# Shaping a minibinder against pregnancy-specific beta-1-glycoprotein 3

The starting design is an 82-residue minibinder that lays two helices across the strands and loops of an Ig-like C2-type domain from human pregnancy-specific beta-1-glycoprotein 3. Every structure and binding outcome here comes from computation rather than experiment.

Target sequence: PKPSISSSNLYPREDMEAVSLTCDPETPDASYLWWMNGQSLPMTHSLQLSKNKRTLFLFGVTKYTAGPYECEIRNPVSASRSDPVTLN

Starting binder sequence: SNEIGLSEAEKRAKYKRVFDGFLPTLKLIYKDWMAGGELSEEEVKNQLRETLVAFTIKAFGAGANKKLIEEVFDENFKLIKQ

The two are predicted to dock like this:
């Protein structure tokens, strides 16, 4: 089944809010990947990952970091990518 | 640009507002990173400080005071641990 992204707040109204995105469902023995704007996630201080990479923490949402975001769940035999989510 | 001409007290209030807005997420990532066991508390603190400093400087532009942002973070770090 296709993963989905849940957000702590789809509509951050202030640039100073932090948001978390979670790749669902939790899938044991799988790895998680994140994509922003169709490309691999940039390494910046405003984008941080949980230890198992299932949750993406966004420290301040701007026009440059609103997305779209996708997550992918991989195991040795399959990979499945979510529909994109954009924060506004 | 909107930091030019502000007093230190006005800047502190703005930086505290940023901290307060980030606090729920800072708590979550602190808990996750500490539970991972790979980073010391000092390393986690330093990374979260750098994150907040980088964001706050970008958000407020000219006149942003890095030392003051760091002071506000350090003064309130205990709240992240709660």
């Amino acid at each position: 089944p296709k993963p989905s992204i849940s957000s702590s707040n789809l509509y951050p109204r202030e640039d100073m809010e932090a948001v978390s995105l979670t790749c669902d469902p939790e899938t044991p023995d799988a790895s998680y990947l994140w994509w922003m704007n169709g490309q691999s996630l940039p390494m910046t201080h405003s984008l941080q990952l949980s230890k198992n990479k299932r949750t993406l923490f966004l420290f301040g949402v701007t026009k440059y970091t609103a997305g779209p975001y996708e997550c992918e769940i991989r195991n040795p035999v399959s990979a499945s990518r979510s529909d994109p989510v954009t924060l506004n | 640009s909107n930091e030019i001409g502000l007093s230190e007290a006005e800047k502190r209030a703005k930086y505290k507002r940023v901290f307060d807005g980030f606090l729920p997420t800072l708590k979550l990532i602190y808990k996750d990173w500490m539970a991972g066991g790979e980073l010391s508390e000092e390393e986690v603190k330093n990374q979260l400080r750098e994150t907040l400093v980088a964001f706050t400087i970008k958000a407020f532009g000219a006149g942003a005071n890095k030392k003051l942002i760091e002071e506000v973070f350090d003064e309130n770090f205990k709240l992240i641990k709660q």

On binder helix 1, V18 and F22 meet the target loop around M16, while F22, T25, L26 and I29 cover a hydrophobic patch formed by target A18, F57 and F59. Further along, binder D32, W33 and the loop residue E38 face the target stretch from Q48 to K51. Helix 2 brings E50, T51 and A54 against target H45, and F55 against target D15, F59 and G60.

Each variant is made from, and compared with, the parent sequence, meaning the best design so far. Mutations always refer to the binder.

## Helix 1 along the target's strands

Per the model, W33→R probably enhances recognition of the target greatly. The tryptophan on helix 1 rests against target Q48 and hydrogen-bonds to the backbone of target L49. Arginine instead hydrogen-bonds to target Q48, as binder T51 now does too, while binder E38 loses its packing against target K51. A long, flexible hydrogen-bond donor seems to suit this polar edge of the patch. R33 is carried forward.

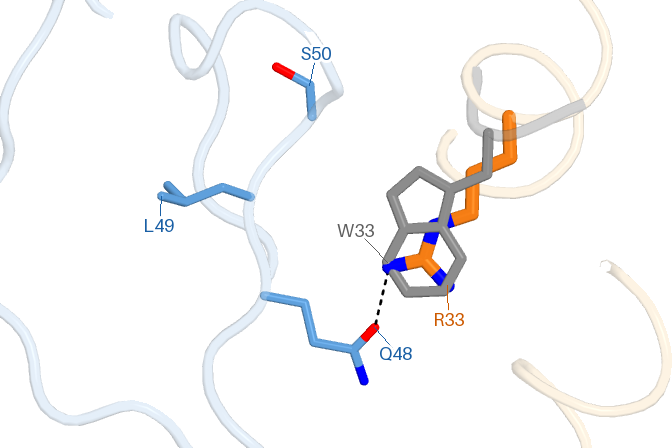
W33→R beside target Q48, L49 and S50, with the old side chain in gray, the new one in orange and target residues in blue. Each close-up shows one of several predicted models, with close polar atoms joined by dashes; the description keeps to bonds found in a majority of the models.

Engineered into the parent sequence, F22→E + L28→A + E50→V is predicted to loosen binding sharply. The complex cannot be modelled reliably, so its contacts are unknown. In the parent, L28 and E50 only graze the target, whereas F22 nestles among target M16, E17, A18, F59 and G60. Swapping that ring for a charge is the likeliest cause, though this variant cannot separate the mutations.

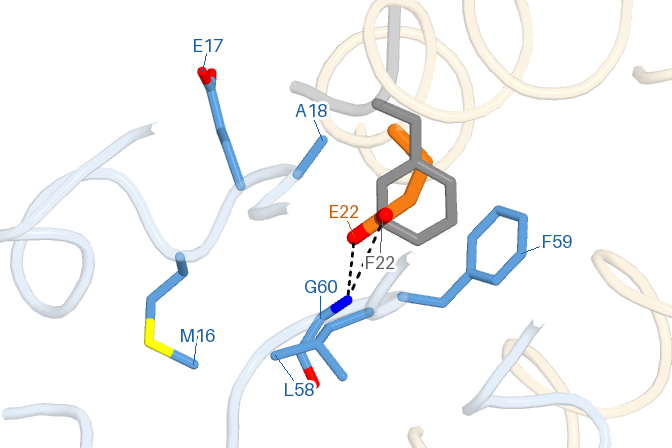
F22→E among target M16, E17, A18, F59 and G60.

The V18→Y + T25→V + G36→D variant's predicted affinity sinks below the parent's. Y18 adds a hydrogen bond to the backbone of target D15, and D36 in the binder's loop forms a salt bridge with target K51. However, V25 lacks the hydroxyl that bonds to the backbone of target A18, and packing shifts along helix 1. The losses may outweigh the new polar contacts, but no single mutation can be blamed.

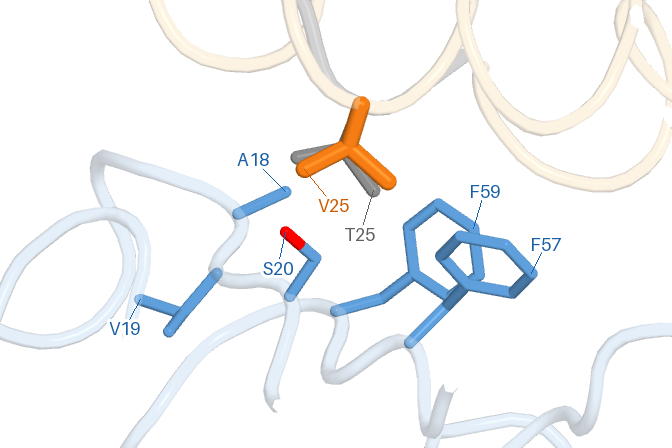
T25→V facing target A18, V19, S20, F57 and F59.

When V18→I + F22→Y + A64→S is applied, binding is expected to persist about unchanged. I18 touches target M16 as valine does, and loop position 64 makes no lasting contact either way. Y22 keeps most of the phenylalanine's contacts and hydrogen-bonds to the backbone of target G60, while binder T51 loses its bond to target Q48. A similar ring appears acceptable at 22, but the parent is retained.

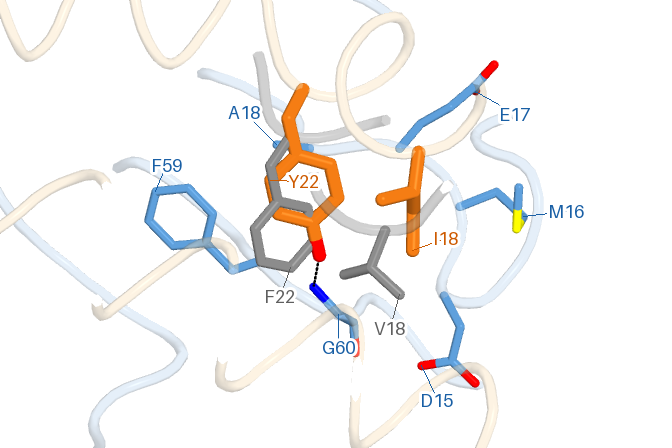
F22→Y and V18→I with target D15 through A18, F59 and G60.

Per the model, G21→K probably impairs recognition. The glycine on helix 1 lies just within reach of target M16, E17 and A18, and lysine only brushes the methionine. Binder T25 loses its bond to the backbone of target A18, and binder F22 parts from target E17. A side chain here may keep the helix from settling closely.

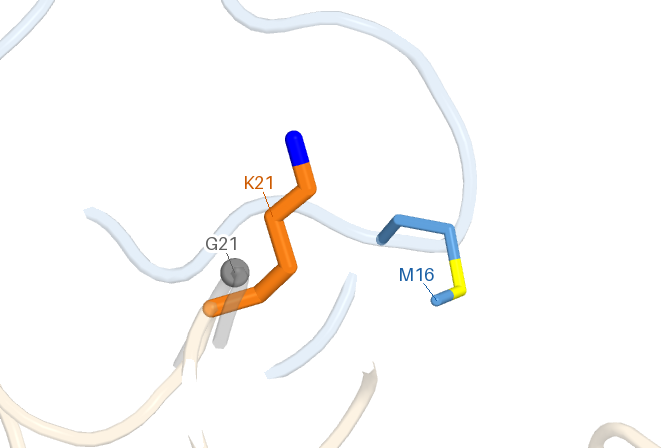
G21→K next to target M16.

## The flanks of the hydrophobic patch

Placed in the parent sequence, the F55→Y mutation preserves predicted binding. This helix 2 ring stays against target F59 and G60, trading contact with target M16 for a hydrogen bond to the backbone of target D15. The exchange looks even and is not adopted.

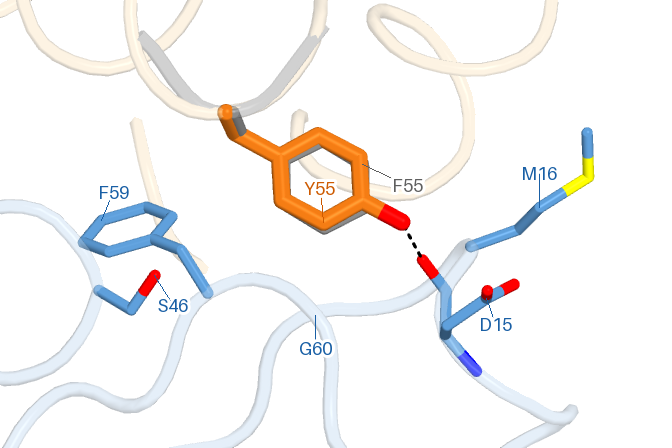
F55→Y near target D15, M16, F59 and G60.

The R33→A variant's computed affinity falls far below the parent's. No dependable bound arrangement emerges. A methyl group cannot replace arginine's hydrogen bond to target Q48, which suggests that this helix 1 position helps anchor the binder.

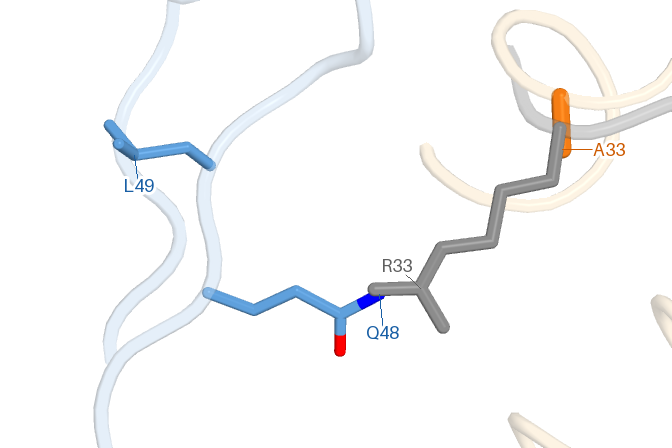
R33→A opposite target Q48 and L49.

With G36→Y applied, the modelled hold on the target stays much the same. Tyrosine leans on target K51, which the loop glycine hardly reaches. Extra contact at this rim apparently adds little, and glycine stays.

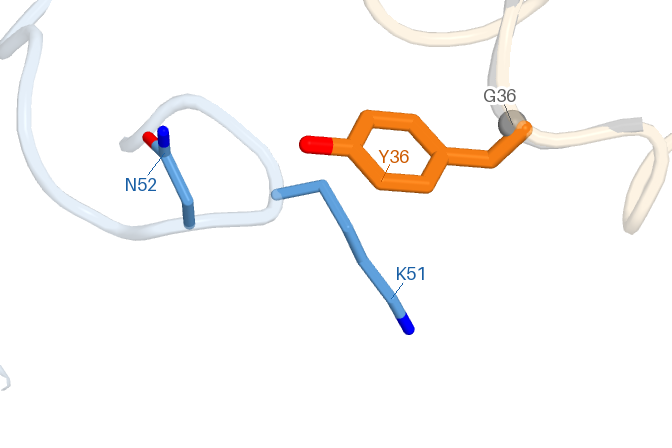
G36→Y beside target K51 and N52.

According to the model, R33→H probably impairs recognition severely, and the binder again cannot be placed with confidence. Histidine can form hydrogen bonds, but it is shorter than arginine and mostly uncharged. Polarity alone seems insufficient opposite target Q48.

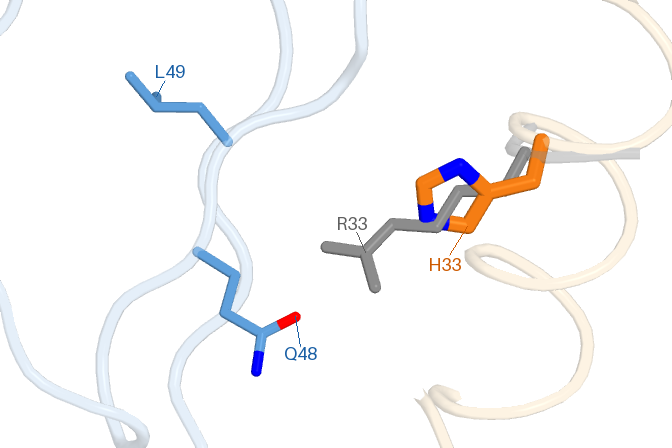
R33→H with target Q48 and L49.

## Helix 2 and the seam between the helices

Introduced into the parent sequence, F55→N is predicted to tighten binding. Phenylalanine lies against target M16, F59 and G60. Asparagine keeps the contact with target F59 and hydrogen-bonds to target S46 and the backbone of target H45. Nearby, binder K58 gains a bond to the backbone of target G60, and binder A59 meets target D15. The small amide appears to satisfy polar groups that neither aromatic ring engages. N55 joins the parent sequence.

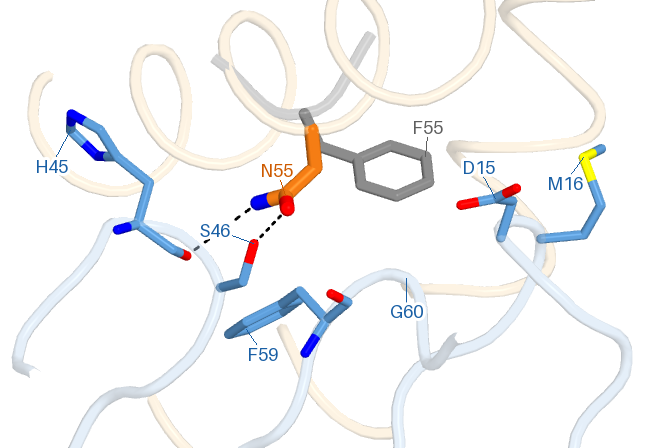
F55→N among target D15, M16, H45, S46, F59 and G60.

The E50→Q variant's modelled affinity stays level with the parent's. Glutamine settles against target H45, which glutamate only skims. Neither that contact nor the lost charge seems to matter much, so E50 remains.

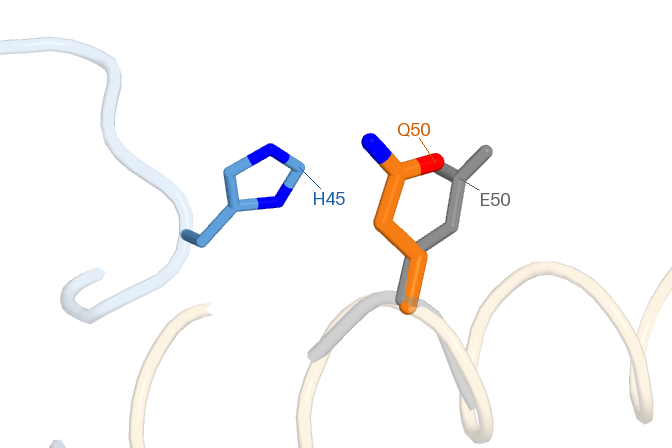
E50→Q alongside target H45.

When K14→R + I29→M + T51→I is applied, binding is expected to strengthen. On helix 1, R14 has no stable target contact, while M29 keeps target Q48 and F57 and also reaches target F59. On helix 2, I51 replaces threonine's hydrogen bond to target Q48 with packing and still touches target F59. Binder R33 gains a bond to the backbone of target L49, and the backbone of binder A35 bonds to target K51, although binder K58 lets go of target G60. Fuller hydrophobic coverage is a plausible explanation, but the credit belongs to the set. All three mutations are carried forward.

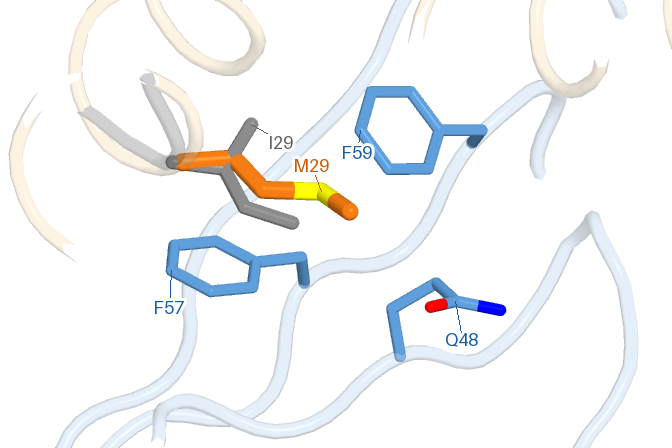
I29→M against target Q48, F57 and F59.

## Around target A18, Q48 and F59

Per the model, G21→W probably weakens recognition. In the current parent, the backbone of G21 hydrogen-bonds directly to that of target A18. Tryptophan touches target R13, M16 and E17 instead, and binder F22 loses the latter two. As with lysine, added bulk seems to spoil a close approach.

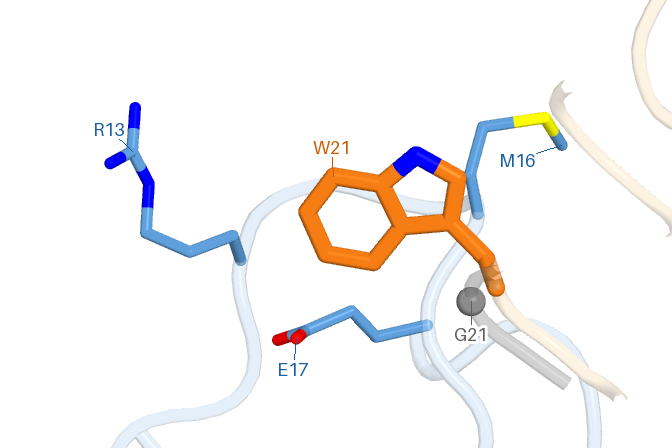
G21→W near target R13, M16 and E17.

Built into the parent sequence, I51→Q maintains predicted binding. Glutamine still lies on target F59 and hydrogen-bonds to target Q48 and the backbone of target H45. Meanwhile, binder N55 switches its backbone partner from target H45 to target F59, and binder A35 loses its bond to target K51. Gains and losses appear to cancel, and I51 is kept.

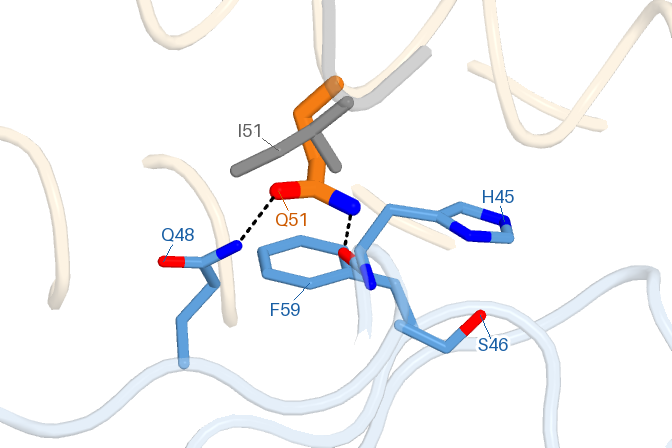
I51→Q with target H45, S46, Q48 and F59.

The F22→G variant's predicted affinity drops below the parent's. Without the ring, contact with target E17, F59 and G60 disappears, leaving only faint contact with target M16 and A18. Glycine presumably leaves this site unfilled and may also make helix 1 less stable.

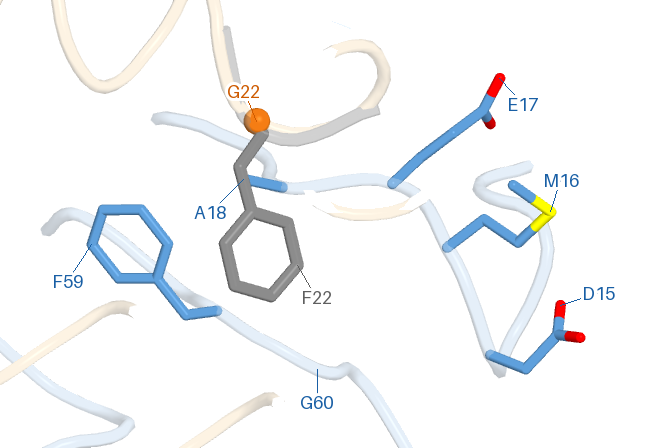
F22→G amid target M16, E17, A18, F59 and G60.

When R33→D + E38→K + N55→I is applied, computed binding weakens greatly. D33 forms a salt bridge with target K51 but gives up arginine's bonds to target Q48 and L49. K38 loses the binder loop's own salt bridge to that lysine. I55 still touches target S46 and F59, but its side chain cannot hydrogen-bond. Any of these losses could contribute.

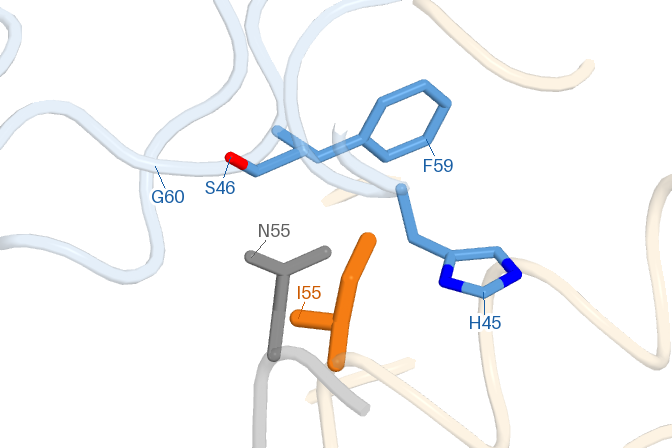
N55→I beside target H45, S46, F59 and G60.

The model suggests that F22→E on its own impairs recognition. Glutamate retains target A18 and F59 but loses target M16, E17 and G60, and binder N55 and K58 lose hydrogen bonds at the target's H45–S46 loop. A carboxylate is probably a poor match for a largely nonpolar site beside an acidic target loop.

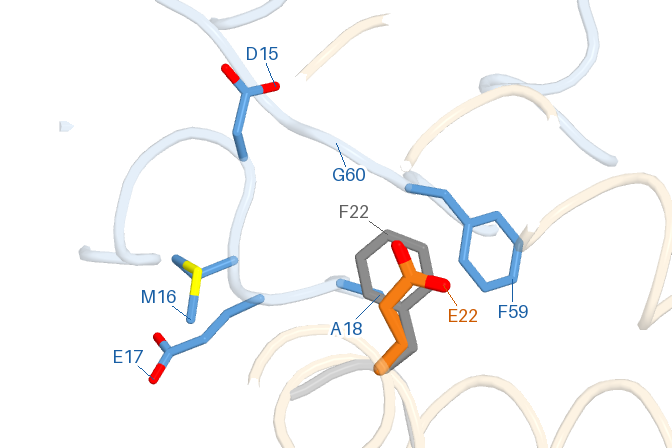
F22→E with target D15 through A18, F59 and G60.

The R17→V + R33→E + I51→Q variant's expected affinity sinks far below the parent's. V17 on helix 1 makes firmer contact with target M16, and Q51 bonds to the backbone of target H45. Like aspartate, E33 pairs with target K51 and abandons target Q48 and L49. Since I51→Q alone is about neutral, losing arginine is the leading suspect, though V17 is not tested separately.

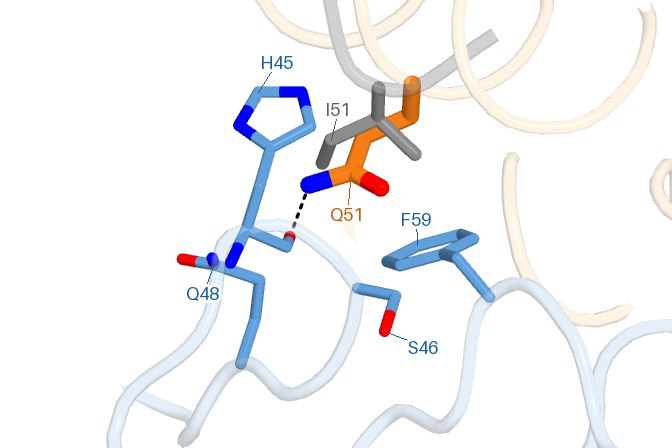
I51→Q facing target H45, S46, Q48 and F59.

When F22→W is applied, binding is predicted to weaken drastically. Tryptophan keeps target E17, A18 and F59 but loses target M16 and G60, and the backbone bond between binder G21 and target A18 breaks. The larger ring may wedge helix 1 away, which would explain why it costs more than removing the side chain.

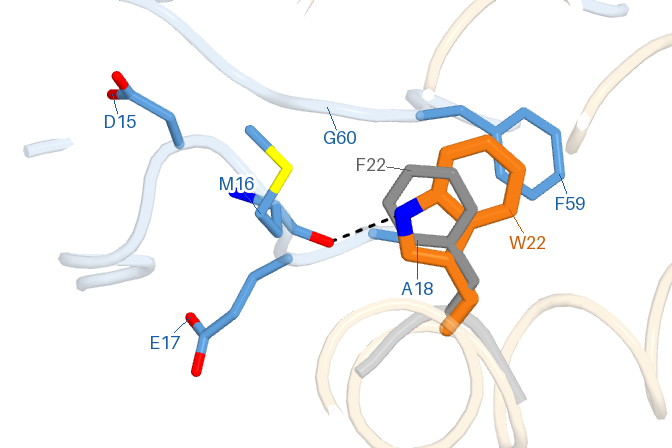
F22→W among target M16, E17, A18, F59 and G60.

## The whole interface

The best design carries K14→R + I29→M + W33→R + T51→I + F55→N. Its predicted binding is far better than the starting design's, and its interface is modelled with confidence.

Final binder sequence: SNEIGLSEAEKRARYKRVFDGFLPTLKLMYKDRMAGGELSEEEVKNQLREILVANTIKAFGAGANKKLIEEVFDENFKLIKQ

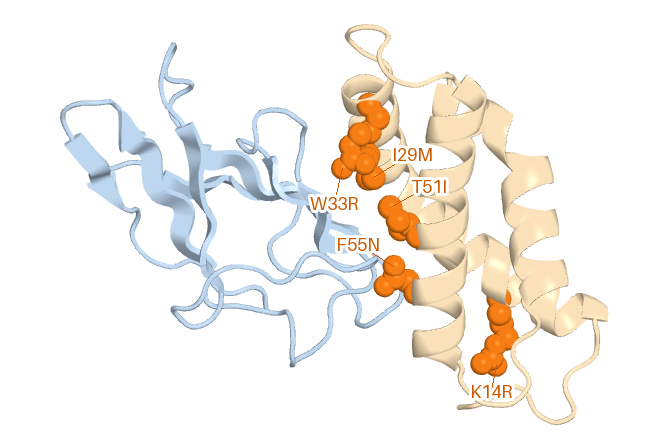
The final complex, with the target in pale blue, the binder in pale orange and side chains that differ from the start as orange spheres.

The predictions favor a hydrophobic center over target A18, F57 and F59, supplied by binder F22, T25, L26, M29 and I51. Position 22 prefers a single aromatic ring, while 51 also accepts glutamine. Glycine at 21 appears to let helix 1 approach closely enough for G21 and T25 to bond to the backbone of target A18.

Around that center, they favor well-placed hydrogen bonds: arginine at 33 reaching target Q48 and L49, and asparagine at 55 meeting target H45 and S46. Extra packing from binder positions 36 and 50 brings little predicted benefit. The changes to avoid are bulk at 21, a missing, acidic or oversized side chain at 22, and short or acidic replacements for arginine at 33, even when they offer a new salt bridge.